User: What surface does this minibinder cover on its target, a transposase IS200-like domain-containing protein from Planctomycetia?

Target: MPQSLSQVWIHLVFSTKERRPFLKDEPFREEMFRMLSHHVKESKCVNASVGGHIDHVHLLIGLSRTISIAKLVENIKTETSKWAKTTVGGTSLFSWQSGYGVFSVSHSKRGEVDEYIRNQHQHHDKLSFQDEFRTICIRHDIEIDERYVWD

Starting binder: DESSKIVLVVLRPNKNGKYNAILQLKDENGKITVEKDEVSSVDDVLEKYSDKLGDFFAILNFSR

Backbone model:
């Protein structure tokens, strides 16, 4: 297919409410990753990679041109929170933190981002949100001026 | 400046049910400038500023 639509790739990051360790239990965390991937696909998006640790998740998503980022995030947070509140091993207290980070991903960087996401559980550091954001910006070759970010 | 490209968008909800957007734009020389706007969503920013999106950018949405 000559000149067909390009796939837009994003790295999406969000955390549990107040970074509570809702994902501490490994079997539950792995099932949450499967649920996140499922709902990305239900939103007509392609080939999600999912990782994270006890209080946050990372997704590599190929965006459909038919869905907005805002709607995608709303869908996956809503459906996975509902599941987490009602499934065996879950908790009615489960909640995602409002907010998220989205980073553009070039086609050539997809493999590197995928590896980073798959190895999240091996990064045992408890990074502040700002440190995590800085790390991701560096990996995505995004140079920013922090003087105007953290109010 | 027409040569400047957006490298960061920060969104914070406001009292109008929309978002205050703070945009960082980077020129050819690496100088970063800041612009402010009000937008209805992440996707509104991307549509409104489609001509200025850089090859590498981030969006940070603090409360939605």
């Amino acid at each position: 297919m000559p000149q067909s639509l390009s796939q837009v790739w994003i790295h999406l990051v969000f955390s549990t409410k107040e970074r509570r360790p809702f994902l501490k239990d490994e079997p539950f965390r792995e099932e949450m990753f499967r649920m996140l991937s499922h709902h990305v696909k239900e939103s007509k998006c392609v080939n999600a990679s999912v990782g994270g640790h006890i209080d946050h998740v990372h997704l590599l998503i190929g965006l459909s041109r038919t869905i907005s980022i805002a709607k995608l995030v709303e869908n996956i947070k809503t459906e996975t929170s509902k599941w987490a509140k009602t499934t065996v091993g879950g908790t009615s207290l489960f909640s995602w933190q409002s907010g998220y980070g989205v980073f553009s991903v070039s086609h050539s960087k997809r493999g590197e981002v995928d590896e980073y996401i798959r190895n999240q559980h091996q990064h045992h550091d408890k990074l502040s949100f700002q440190d995590e954001f800085r790390t991701i910006c560096i990996r995505h070759d995004i140079e920013i001026d922090e003087r105007y970010v953290w109010d | 400046d027409e040569s400047s490209k957006i490298v960061l968008v920060v969104l914070r909800p406001n009292k109008n049910g929309k978002y205050n957007a703070i945009l960082q734009l980077k020129d050819e020389n690496g100088k970063i400038t800041v612009e402010k706007d009000e937008v209805s969503s992440v996707d509104d920013v991307l549509e409104k500023y489609s001509d200025k999106l850089g090859d590498f950018f981030a969006i940070l949405n603090f409360s939605r």

Advisor: It covers the edge of the target's Tyr100–Ser104 strand, an aromatic patch of Phe129, Phe133 and Trp150, the Asp141–Asp151 tail, and the start of a helix at Ile69. All structures and binding outcomes here are computational estimates, and none has been measured. Each mutant is compared with the template, the best design so far.

User: What does swapping binder Phe56 to Arg do?

Advisor: It is predicted to be neutral, so the template stays. This loop residue trades glancing contacts for a salt bridge with target Asp141, without a net gain.

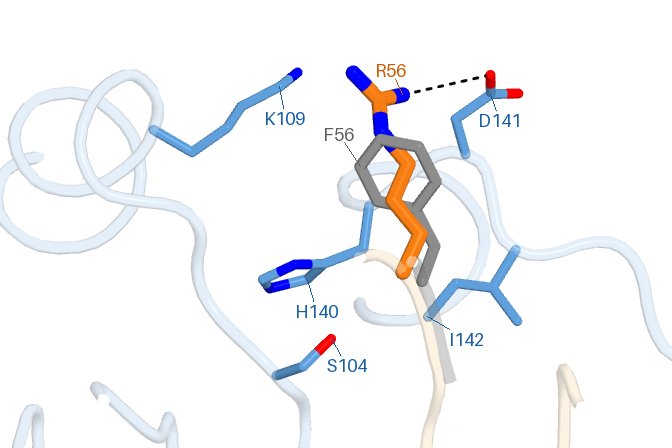
Phe56 to Arg, with the old side chain gray, the new orange, and target residues including Ser104 and Asp141 blue. In every panel, a dashed line is a polar contact in that particular model; the discussion ignores those that don't recur across predictions.

User: How about Val7 to Thr, Arg12 to Met, Gln24 to Ser and Leu46 to Phe?

Advisor: The calculation strongly disfavors this mutant. Binder Arg12 and Gln24 normally hydrogen-bond to the target backbone at Val149 and Asp145, respectively. Losing those bonds may release the tail, but the mutant cannot be placed reliably.

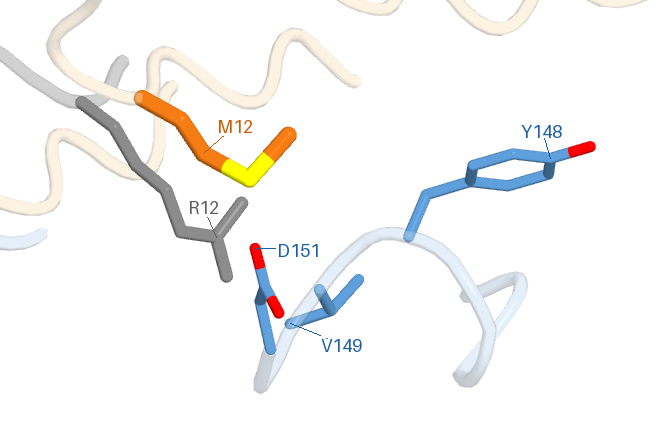
Arg12 to Met beside target Tyr148, Val149 and Asp151.

User: And Ser63 to Gly?

Advisor: This swap is predicted to be beneficial and enters the template. Either loop residue only grazes target Ser98 and Gly99, so the contacts do not explain the gain.

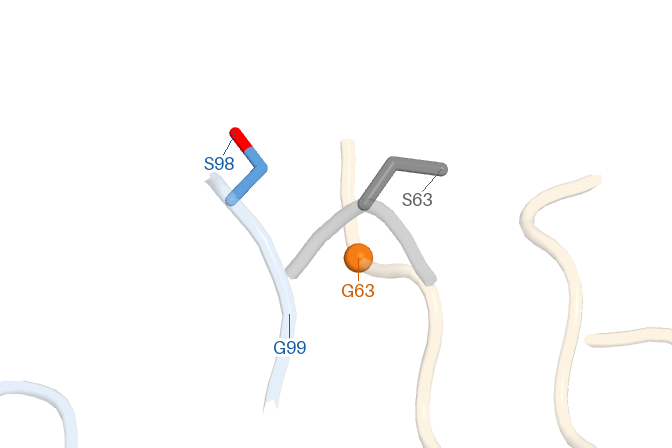
Ser63 to Gly beside target Ser98 and Gly99.

User: What about Asp43 to Tyr, in the binder's helix?

Advisor: It is predicted to be highly deleterious. Aspartate hydrogen-bonds to the backbone of target Ile69 and Ala70, apparently capping that helix. A bulky ring probably cannot do this, though the mutant's binding geometry is uncertain.

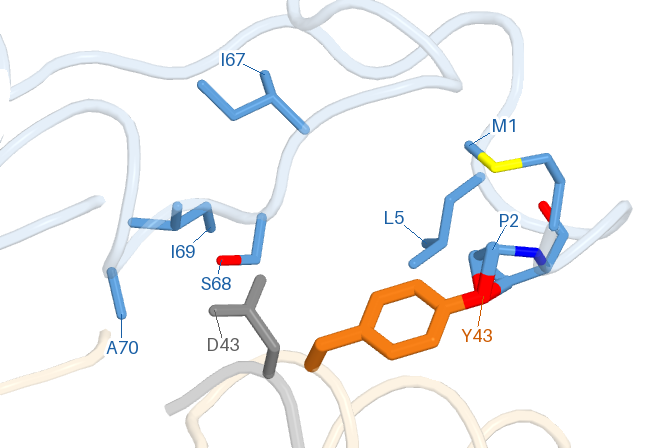
Asp43 to Tyr near target Ser68, Ile69 and Ala70.

User: Asn14 to Asp?

Advisor: The prediction is neutral, and the swap is dropped. Neither residue at this first-strand position keeps steady contact with the target.

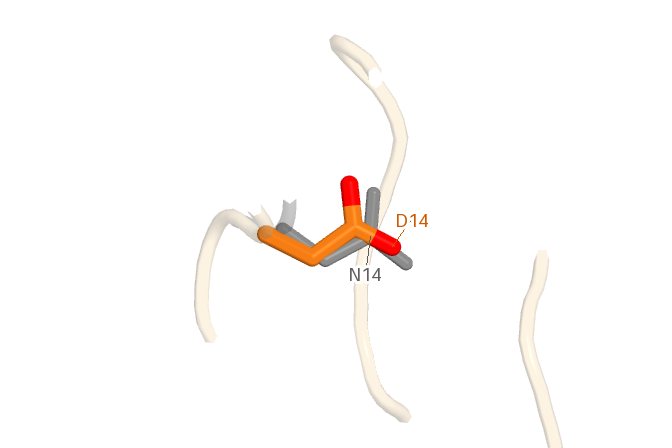
Asn14 to Asp, with no target residue near enough to draw.

User: What happens with Leu60 to Asp, in the fourth strand?

Advisor: The calculation is about indifferent, so leucine stays. Leucine rests against target Phe129, Phe133 and Trp150, while aspartate keeps only Phe133. New contacts elsewhere, such as binder Ile22 against target Tyr148, may compensate.

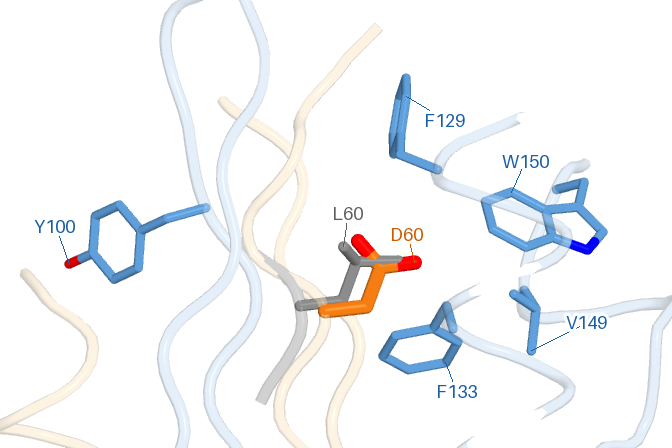
Leu60 to Asp facing target Phe129, Phe133 and Trp150.

User: And Ile32 to Asn, Val42 to Trp, Phe57 to Leu and Leu60 to Tyr?

Advisor: Together they are heavily disfavored by the calculation. Binder Tyr60 keeps the aromatic contacts and Leu57 the strand pairing, but Asn32 loses packing against target Ile144 and Asp145, and binder Trp42 loses target Ala70. These losses may matter, though no swap is isolated.

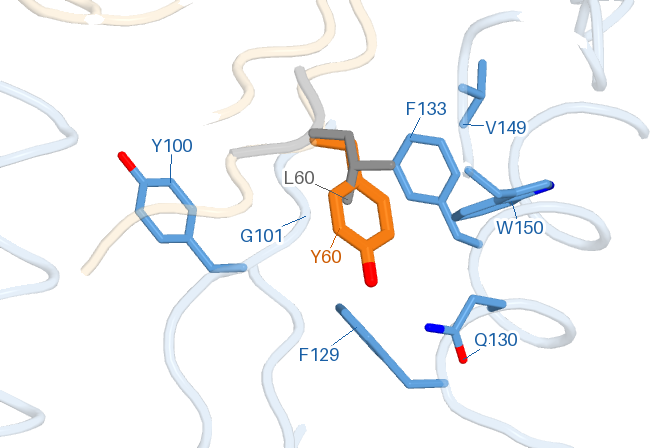
Leu60 to Tyr among target Phe129, Phe133 and Trp150.

User: Gln24 to Met, Ile32 to Arg, Asp43 to Thr and Phe57 to Thr?

Advisor: This mutant is predicted to be very deleterious. Binder Arg32 gains a salt bridge with target Glu143, but the hydrogen bonds from binder positions 24 and 43 to the target backbone vanish, plausibly outweighing it.

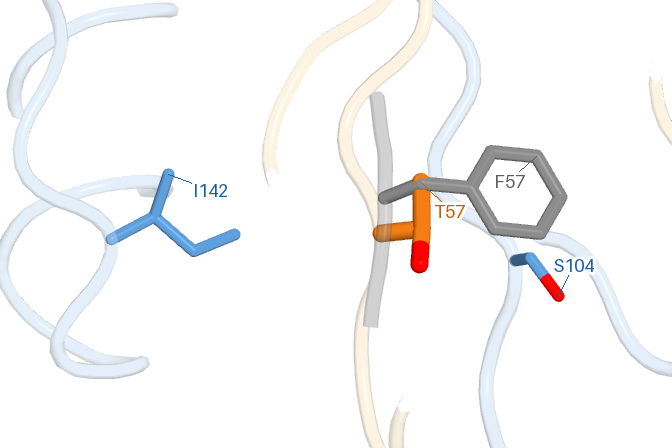
Phe57 to Thr near target Ser104 and Ile142.

User: What about Asp43 to Asn alone?

Advisor: The calculation strongly disfavors it. Asparagine still touches target Ser68 but loses the bonds to Ile69 and Ala70. Since its size is similar, this suggests that the helix's exposed backbone NH groups prefer a negatively charged acceptor.

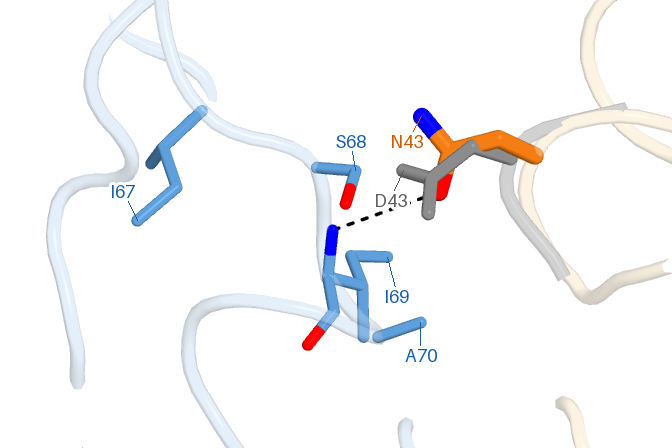
Asp43 to Asn beside target Ile67 through Ala70.

User: Leu8 to Tyr, Leu46 to Asn, Ile59 to Leu and Phe62 to Val?

Advisor: A large deleterious effect is predicted, with no dependable model of the complex. In the template, binder Leu8 nestles against target Phe133 and Ile144, and binder Phe62 against target Trp150. Disturbed hydrophobic packing is one possible cause.

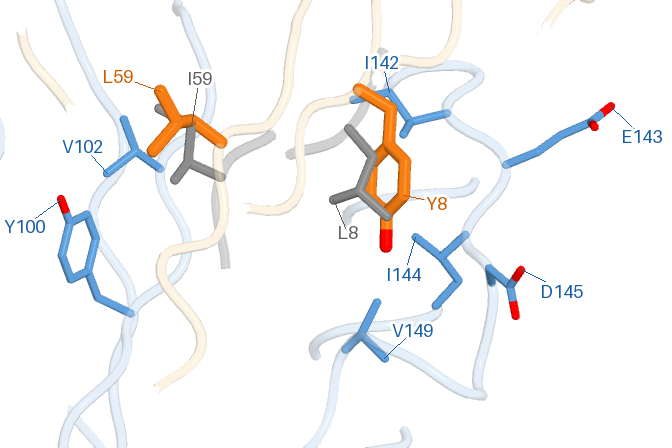
Leu8 to Tyr and Ile59 to Leu near target Val102 and Ile144.

User: How do Gln24 to Tyr, Phe56 to Val, Ala58 to Tyr and Phe62 to Tyr fare?

Advisor: They are sharply disfavored by the calculation. Binder Tyr58 touches more of the target strand, and binder Tyr62 bonds to target Val149. However, the hydrogen bond to target Asp145 disappears, and binder Leu60 leaves target Phe133, perhaps crowded by the ring at position 58.

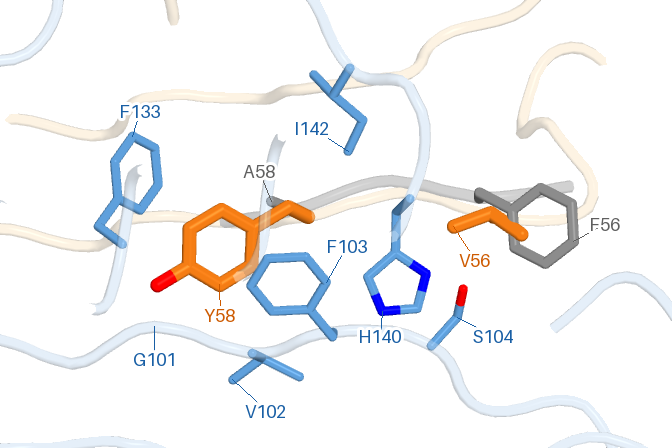
Ala58 to Tyr and Phe56 to Val near target Phe103, Phe133 and His140.

User: Val42 to Leu, Asp43 to Glu, Leu46 to Pro and Ile59 to Asn?

Advisor: This combination is predicted to be severely deleterious, and no trustworthy bound arrangement emerges. Glutamate may be too long to cap the target helix, and proline may distort the binder's own, but their effects cannot be separated.

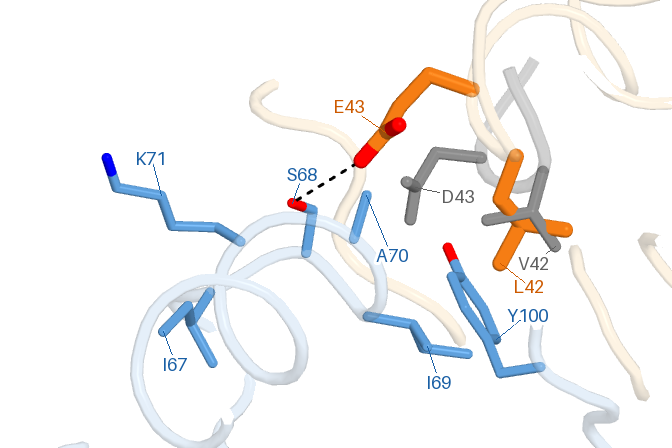
Asp43 to Glu and Val42 to Leu near target Ile69, Ala70 and Tyr100.

User: And Phe62 to Tyr by itself?

Advisor: The calculation favors it, and it joins the template. The loop residue exchanges contact with target Trp150 for contact with Asp151 and hydrogen bonds to the backbone of Val149 and Asp151. The added hydroxyl probably secures the tail's end.

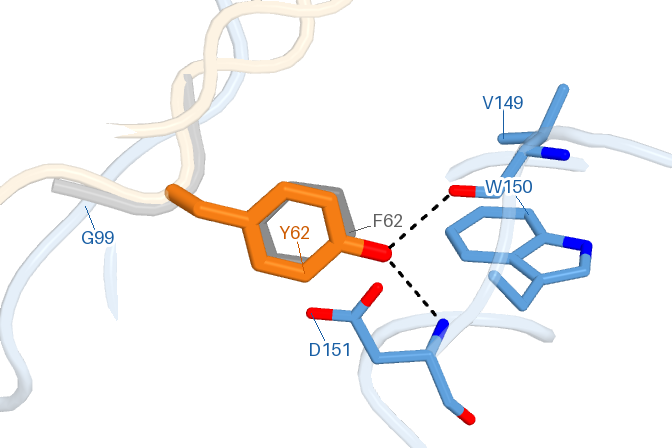
Phe62 to Tyr beside target Val149, Trp150 and Asp151.

User: What does Phe56 to Arg do on this template?

Advisor: It is predicted to be neutral and is not kept. Arginine meets target Asp141 but gives up packing against Phe103, Ser104, His140 and Ile142, apparently an even trade.

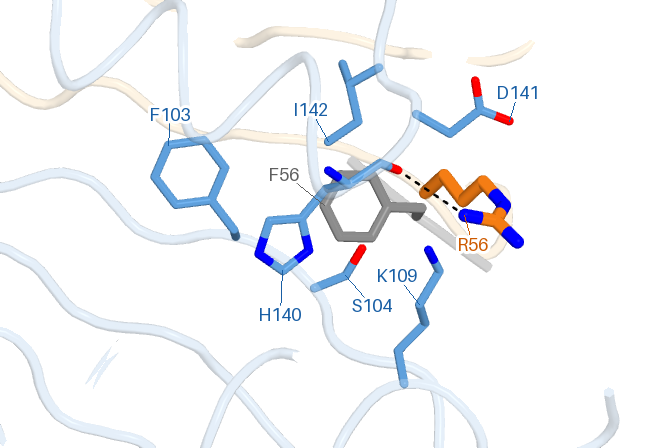
Phe56 to Arg near target Phe103, His140 and Asp141.

User: And Asp43 to Asn on this template?

Advisor: It is disfavored by the calculation, though less severely than before. The bonds to target Ile69 and Ala70 disappear again, supporting the capping interpretation.

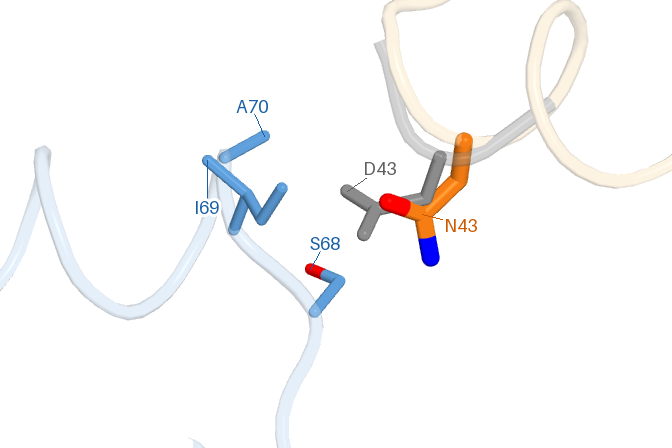
Asp43 to Asn beside target Ser68, Ile69 and Ala70.

User: Asn20 to Asp, Ile22 to Asp, Gly54 to Ala and Phe56 to Arg?

Advisor: This mutant is predicted to be beneficial and becomes the template. Binder Arg56 forms a salt bridge with target Asp141 and retains contact with Ile142, despite the target's positive Lys109 nearby. In the binder's second strand, Asp22 now brushes target Tyr148, while binder positions 20 and 54 still make no lasting contact. Arginine alone is neutral, so the other swaps seem to contribute, though the contacts do not show how.

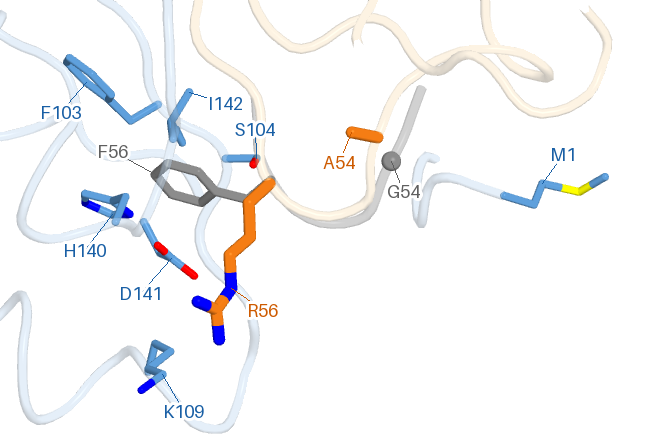
Phe56 to Arg and Gly54 to Ala near target Lys109, Asp141 and Ile142.

User: Which design is best overall?

Advisor: That template, which the calculation strongly favors over the start, with a confidently modelled interface. It carries Asn20 to Asp, Ile22 to Asp, Gly54 to Ala, Phe56 to Arg, Phe62 to Tyr and Ser63 to Gly.

Final binder: DESSKIVLVVLRPNKNGKYDADLQLKDENGKITVEKDEVSSVDDVLEKYSDKLADRFAILNYGR

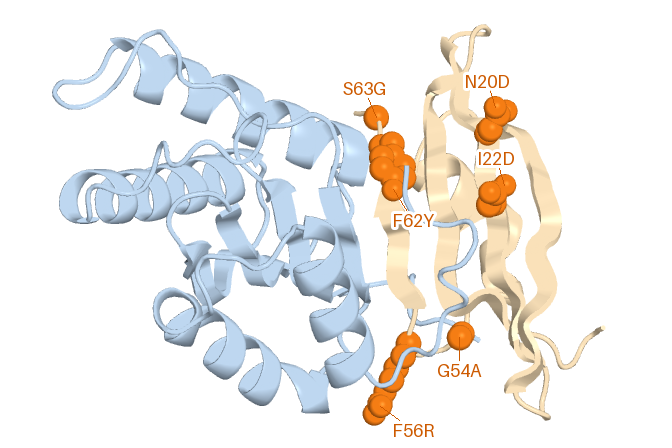
The final complex, with the target pale blue, the binder pale orange and side chains that differ from the start as orange spheres.

User: What does this target want from a binder?

Advisor: The predictions favor a binder strand, through Phe57, Ile59 and Asn61, paired with target Ser104, Val102 and Tyr100, plus aspartate at binder position 43 to cap the target helix. The tail is held by the binder's hydrophobic Leu8 and Ile32 and polar Arg12, Gln24 and Lys26, though none is tested alone. In the binder, tyrosine at 62 and glycine at 63 are each favored individually, and arginine at 56 only in combination. Leu60 covers the target's aromatic patch, yet that position tolerates aspartate.

The predictions argue most clearly against replacing binder Asp43, even with asparagine. More tentatively, they discourage losing the binder's Gln24 hydrogen bond, making position 32 polar, enlarging positions 8 or 58, or putting proline in its helix.